# Fitting a nanobody to a bacterial pterin-4-alpha-carbinolamine dehydratase

The site on this putative bacterial dehydratase posed a problem of mixed chemistry. Nonpolar helix side chains lay beside a strand and loops carrying acidic, basic and histidine residues. A binder had to cover the greasy parts without burying polar groups that had no partner.

Target sequence: MNSDTIAERLRGLAGWSLSGNAIAKEFRFPDFDAAMAFVNAVADIAREEDHHPDLEVGYSRVRVSYTTHSAGGLSERDFASATRVEQLPGR

Starting nanobody (VHH): QVQLQESGGGLVQPGGSLRLSCAASGRIDSSDNMSWFRQAPGKEREFVATAAKNPRIRFYADSVQGRFTVSRDNAKNTVYLQMNSLKPEDTAVYYCAIGKSPRDEAGMDYWGQGTQVTVSS

Here is the predicted structure of the unmutated complex.
């Protein structure tokens, strides 16, 4: 995926940024139970899409990163999955 | 029966970096987490970071998230802790642990001897 396409797709995803070969966003929560509920919801999306993020899980923060290793960087699947994550209720 | 050996501790200035390693000898259950805890003088031992066997999932204490990176080499049964932007409050004995919990001390079955990290000007 070329840099112009990446920039265009990122404009549609508030708070997501390019980090190396990935797009990533940090989400914040009041406590660990809320953070884990979000992690489980993201895992459900990954199962449904057959496309899995990298997750850094804190007590009250979760960083979600998407990349497509088989593409050597970003693909449409990364942006589609990030869009699904943004549609989660109560995020 | 599992034995854990930490290494890489030392003295470093604030803002500096250190990399800790912990090698496990013996058989590790496929569901076991490899974790780092630390204990500062006069304080209770606290959770730092966990590497689940799945390389996509890592857990961190909020105080270290963004500064520390935990990683794991499953073939070598070794966990690493890359510590960047070190602060005096990171001064502690750092312990390696193995257990089923992603962050709870009570869920750890095996503990190392610890390695000292000192952050001082």
């Amino acid at each position: 995926m070329n840099s112009d396409t990446i920039a265009e797709r990122l404009r549609g995803l508030a708070g997501w940024s390019l980090s190396g070969n990935a797009i990533a966003k940090e989400f914040r929560f009041p406590d660990f139970d809320a953070a884990m509920a979000f992690v489980n919801a993201v895992a459900d999306i990954a199962r449904e899409e057959d496309h899995h993020p990298d997750l850094e899980v804190g007590y009250s923060r979760v960083r979600v990163s998407y990349t497509t290793h088989s593409a050597g960087g970003l693909s449409e699947r990364d942006f589609a999955s990030a869009t699904r994550v943004e549609q989660l209720p109560g995020r | 029966q599992v034995q854990l050996q930490e290494s890489g501790g030392g003295l470093v200035q604030p803002g500096g970096s250190l990399r800790l390693s912990c090698a496990a000898s013996g058989r590790i259950d496929s569901s076991d987490n490899m974790s780092w805890f630390r204990q500062a003088p006069g304080k209770e031992r606290e959770f730092v970071a966990t590497a689940a066997k799945n390389p996509r999932i890592r857990f961190y204490a909020d105080s270290v998230q963004g500064r520390f990176t935990v990683s794991r080499d499953n073939a070598k049964n070794t966990v690493y802790l890359q510590m960047n932007s070190l602060k005096p409050e990171d001064t502690a004995v750092y312990y390696c642990a193995i257990g089923k919990s992603p962050r709870d001390e009570a869920g750890m079955d095996y503990w190392g001897q610890g390695t000292q990290v000192t952050v001082s000007s």

Numbering is sequential along each chain, with no antibody scheme applied. All structures and effects of sequence changes came from computational prediction, and none was measured. Each trial was built on and compared with the best design so far, the incumbent. The starting nanobody had no reliable predicted pose.

## Trial 1: R56M

R56M in the binder's CDR2 gave a large gain in predicted affinity. A defined pose appeared, with M56 resting against target A43, H52 and P53 and forming a backbone hydrogen bond with target L55. A flexible, uncharged side chain probably suited this largely nonpolar spot better than arginine, whose charge is costly to bury. The variant became the incumbent.

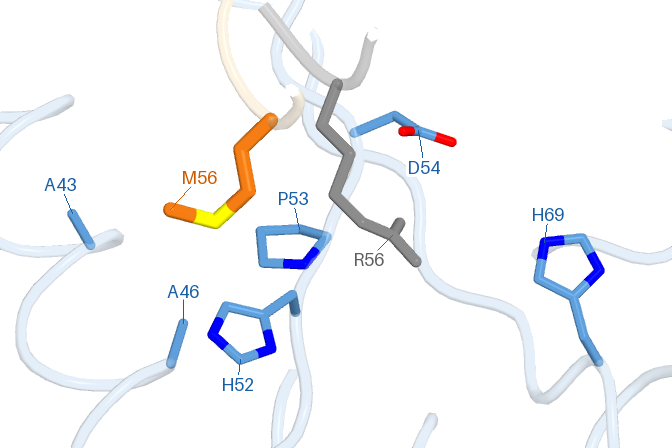
R56M near target A43, H52 and P53, with the old side chain in gray, the new one in orange and target residues in blue. Only one of the repeated predictions is pictured each time, with dashes for its possible hydrogen bonds; the text follows the consensus of the predictions, so the two can differ.

## Trial 2: N54D, I57V and F59V

Modelling N54D, I57V and F59V together in CDR2 suggested far poorer binding. In the incumbent, binder N54 had no consistent contact, I57 grazed target V39, L55 and V57, and F59 lay against target F32, M36 and V57. The variant had no reliable pose and was dropped. Lost nonpolar bulk was a possible cause, but this trial could not separate the three changes.

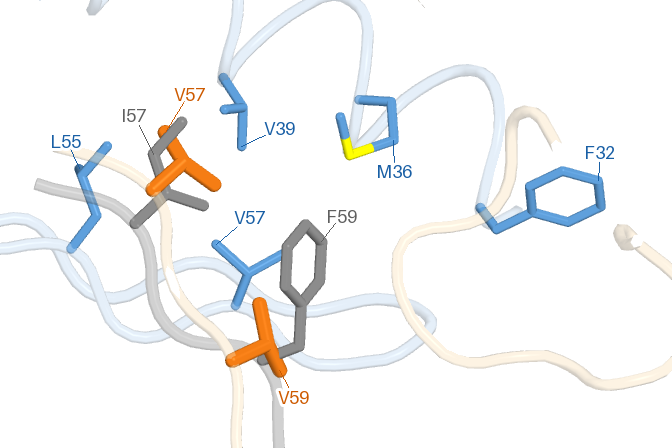
F59V and I57V with target F32, M36, V39, L55 and V57.

## Trial 3: F59V

F59V alone produced much looser predicted binding than the incumbent. The phenylalanine had spanned target F32, M36 and V57, and with valine the model no longer settled on a pose. In this sequence, the ring's coverage of the hydrophobic patch was apparently needed, so F59 stayed.

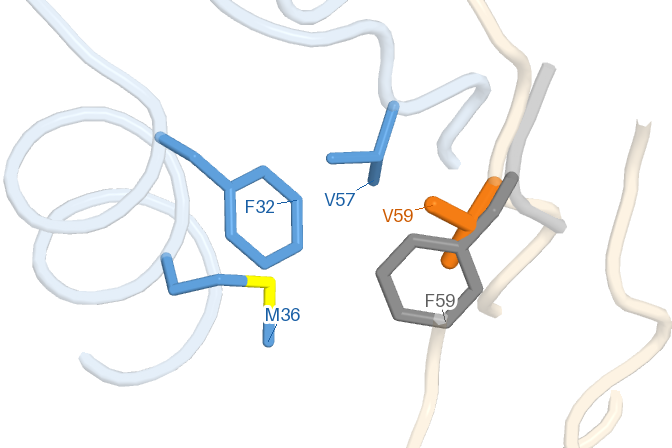
F59V beside target F32, M36 and V57.

## Trial 4: F59W

F59W brought a large loss in predicted affinity. Tryptophan offered more nonpolar surface for target F32, M36 and V57, yet no dependable pose remained. With both a smaller and a larger residue faring badly, fit seemed to matter more than hydrophobic area alone. The change was discarded.

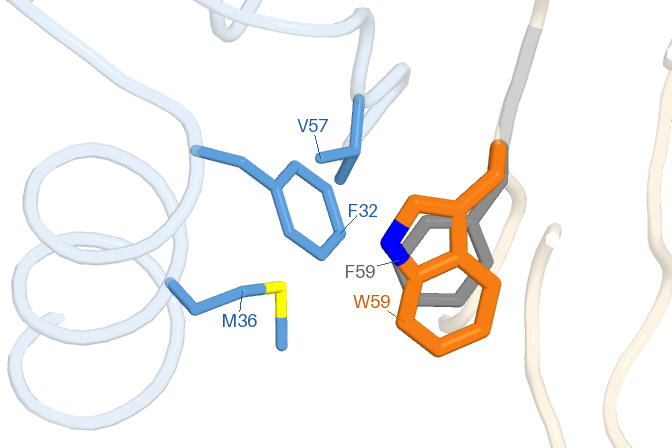
F59W, laid onto the earlier design's pose, with target F32, M36 and V57.

## Trial 5: I57V

Evaluating I57V alone pointed to much poorer predicted binding. Binder I57 had only brushed target V39, L55 and V57, but removing one methylene group left the pose unresolved. Such light contacts did not explain so large an effect. The incumbent stood.

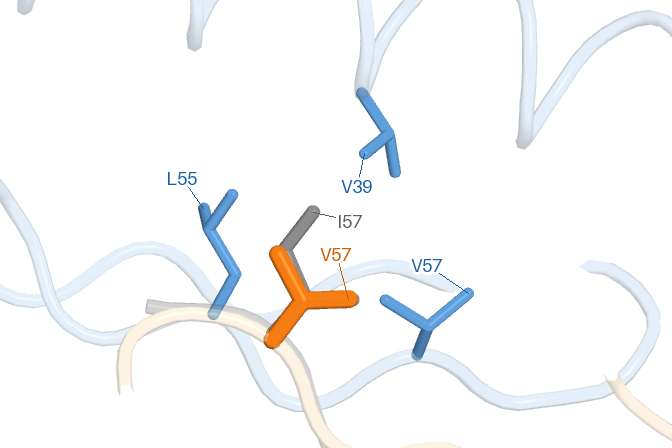
I57V next to target V39, L55 and V57.

## Trial 6: M56F

M56F, set against the incumbent, produced far looser predicted binding. Methionine had fitted against target A43, H52 and P53, whereas phenylalanine yielded no trustworthy pose. A rigid ring may have been harder to accommodate in this particular sequence, though there was no reliable structure to confirm that. M56 was retained.

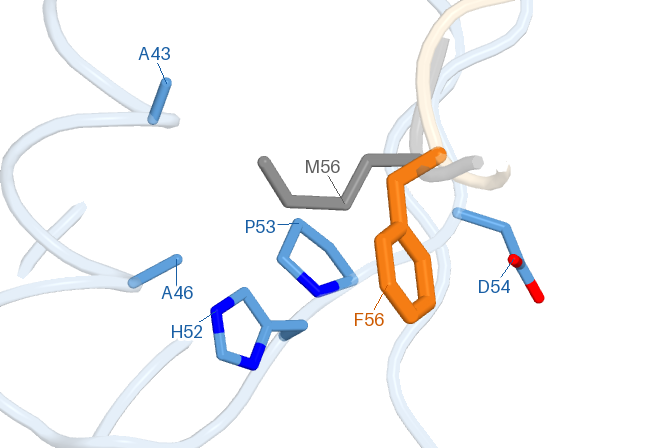
M56F, laid onto the earlier design's pose, near target A43, A46, H52 and P53.

## Trial 7: A52L, I57V and F59V

The combination of A52L, I57V and F59V gave a gain in predicted affinity. Binder L52 just reached target M36, where alanine had made no consistent contact. Binder V57 sat more firmly against target V39 and L55 than isoleucine had, while V59 kept target F32 and V57 but gave up M36. Binder R58 also gained a salt bridge to target E56.

Each valine had been predicted to be very damaging alone. Leucine may have made up for some of the missing bulk near target M36, letting the shorter side chains settle closer. A52L was never tried alone, however, so the gain belonged to the set. All three were carried forward.

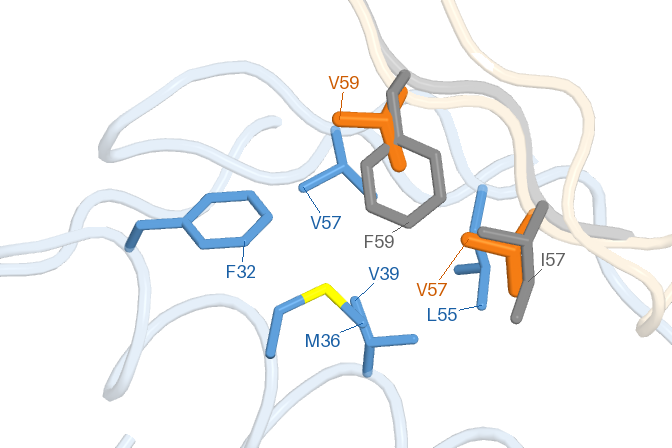
F59V and I57V with target F32, M36, V39, L55 and V57.

## Trial 8: K53Y

Modelling K53Y suggested essentially unchanged binding. Neither lysine nor tyrosine at this CDR2 position held a contact with the target, which probably explained why swapping a charge for a ring mattered so little. The incumbent kept K53.

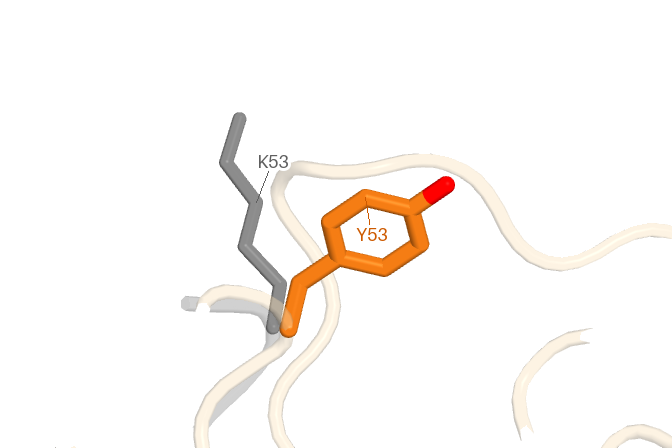
K53Y, with no target residue close enough to be drawn.

## Trial 9: N54D

N54D produced tighter predicted binding than the incumbent. Binder N54 had by now come to graze target A43, while aspartate made no persistent contact, so direct contacts did not explain the gain. Longer-range attraction to nearby target R47 was conceivable, as was an effect on loop shape. D54 was kept.

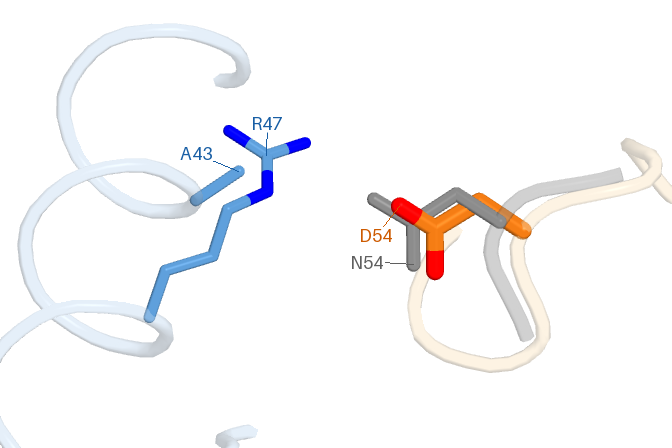
N54D near target A43 and R47.

## Trial 10: M56R

Reverting with M56R caused a large loss in predicted affinity. Methionine had covered target A43, A46, H52 and P53. Arginine kept the backbone bond to target L55, and both touched and hydrogen-bonded to H52, but it lost the other three contacts. Binder V57 also came away from target V39. The new hydrogen bond apparently could not repay the lost nonpolar packing, and M56 stayed.

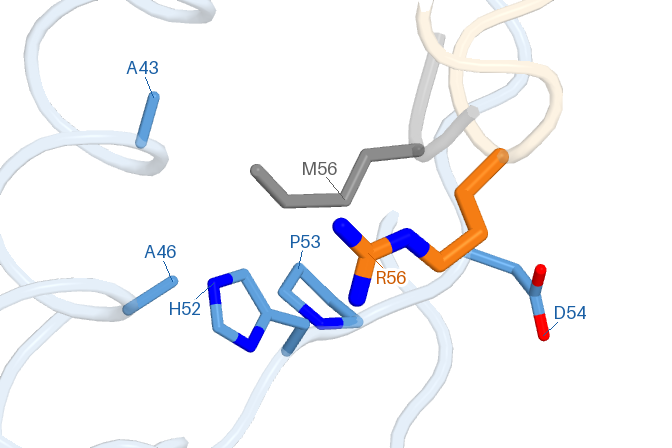
M56R among target A43, A46, H52, P53 and D54.

## Trial 11: M56R, V57I and V59F

Evaluating M56R, V57I and V59F together indicated far poorer predicted binding. Binder R56 lay against target H52 and D54, having left A43, A46 and P53. Binder I57 lost target V39 and only skimmed L55. Binder F59 regained target M36, but P102 in CDR3 lost target F32. M56R alone had already been costly, so the share of the other two was unclear. None was adopted.

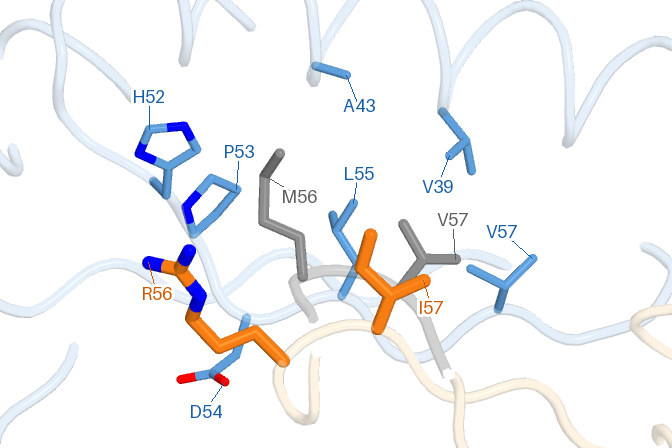
M56R and V57I with target V39, A43, H52, P53, D54, L55 and V57.

## Trial 12: M56W

M56W, compared with the incumbent, produced tighter predicted binding. Tryptophan preserved methionine's contacts with target A43, A46, H52 and P53 and the backbone bond to L55, and it also packed against L55. The broad indole probably covered this surface more completely, outweighing the loss of two contacts, binder V57 with target V39 and binder Y60 with target E56.

The result with phenylalanine in trial 6 had therefore not reflected a general ban on aromatics, although both the ring and its neighbours differed here. W56 joined the incumbent.

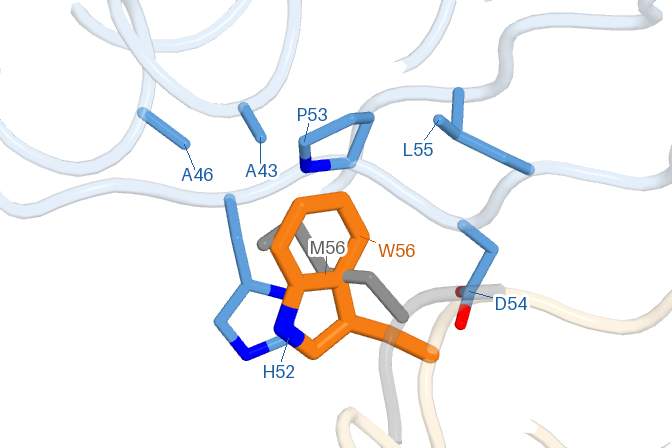
M56W among target A43, A46, H52, P53 and L55.

## Trial 13: V59F

V59F gave a large loss in predicted affinity. Phenylalanine added target M36 to valine's contacts with F32 and V57, but the rest of the interface shifted. Binder W56 lost target A46, P102 lost target F32, and Q65 traded its hydrogen bond to target R61 for one to the E56 backbone. Binder Y60 and D62 gained packing on target E56 and R61, respectively.

The ring that had been needed in trial 3 now seemed to displace better contacts, perhaps because binder L52 and V57 had altered the fit around it. V59 remained.

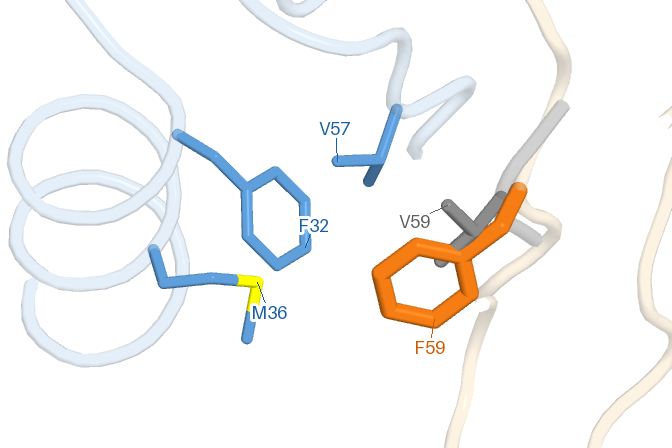
V59F beside target F32, M36 and V57.

## Trial 14: V57L, V59L and P102F

Modelling V57L, V59L and P102F together suggested much poorer binding. In the incumbent, binder V57 touched target L55, V59 touched target F32 and V57, and P102 also leaned on F32. With all three enlarged, no reliable pose was found. Crowding or altered loop shape was plausible, but no single change could be blamed, and the set was dropped.

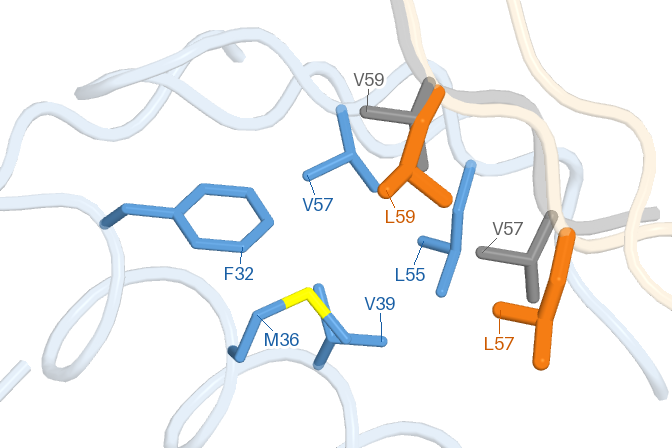
V59L and V57L with target F32, M36, V39, L55 and V57.

## Trial 15: W56F, V59F and R103M

W56F, V59F and R103M together produced far looser predicted binding. Binder F56 kept most of tryptophan's contacts but missed target A46, F59 added target M36, and M103 in CDR3 lay against target F32 as arginine had. Binder P102 again lost F32, and D62 lost its hydrogen bond to the target Y59 backbone.

New contacts, including a salt bridge from binder R58 to target D54, did not appear to compensate. V59F alone had cost heavily, so little could be concluded about the other two changes. The incumbent held.

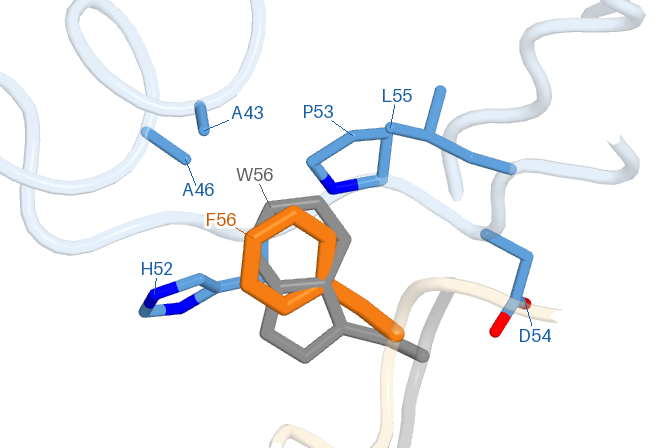
W56F near target A43, A46, H52, P53 and L55.

## Trial 16: W56R, V59F and R103L

The combination of W56R, V59F and R103L gave a large loss in predicted affinity. No dependable pose remained to show binder W56's former contacts around target H52 and P53, or those of V59 and R103 with target F32. Both R56 and F59 had fared badly as single changes in trials 10 and 13, leaving the effect of R103L unknown. The variant was set aside.

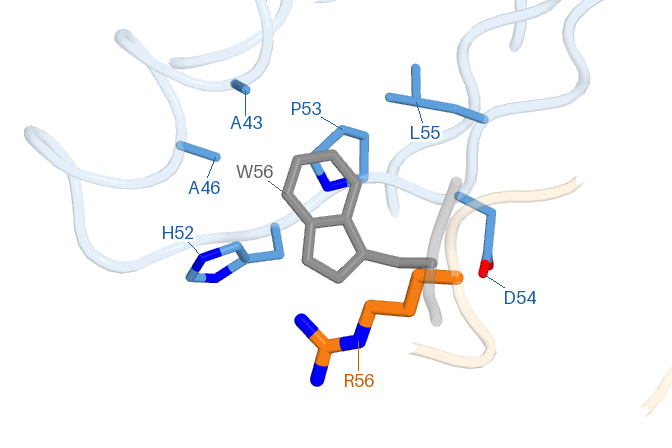
W56R near target A43, A46, H52, P53 and L55.

## The best design and what this target wants

The best design came from trial 12 and carried A52L, N54D, R56W, I57V and F59V. It had a confidently modelled interface and far better predicted binding than the start.

Final sequence: QVQLQESGGGLVQPGGSLRLSCAASGRIDSSDNMSWFRQAPGKEREFVATALKDPWVRVYADSVQGRFTVSRDNAKNTVYLQMNSLKPEDTAVYYCAIGKSPRDEAGMDYWGQGTQVTVSS

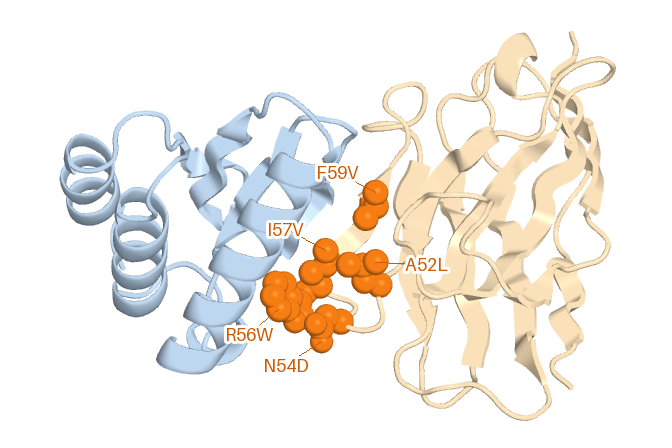
The final complex, with the target in pale blue, the binder in pale orange and side chains that differ from the start as orange spheres.

The predictions favored a CDR2 running alongside the target's strand, with backbone hydrogen bonds from binder W56, R58 and framework Y60 to target L55 and V57. Position 56 needed a sizeable, uncharged side chain covering target A43, A46, H52 and P53. Tryptophan did best there, followed by methionine.

At binder positions 57 and 59, the predictions favored compact valines when introduced together with L52, with position 57 meeting target L55 and position 59 meeting target F32 and V57. Aspartate was preferred to asparagine at 54 without a clear contact to explain it, while 53 tolerated either lysine or tyrosine. Binder P102 and R103 covered target F32, and framework D62 and Q65 made polar contacts with target R61, though none of these was varied alone.

The predictions argued against arginine at 56, extra bulk at 59 once L52 and the valines were in place, and introducing either valine by itself. Above all, they favored choosing neighbouring side chains as a group, since the preferred residue at position 59 reversed when its surroundings changed.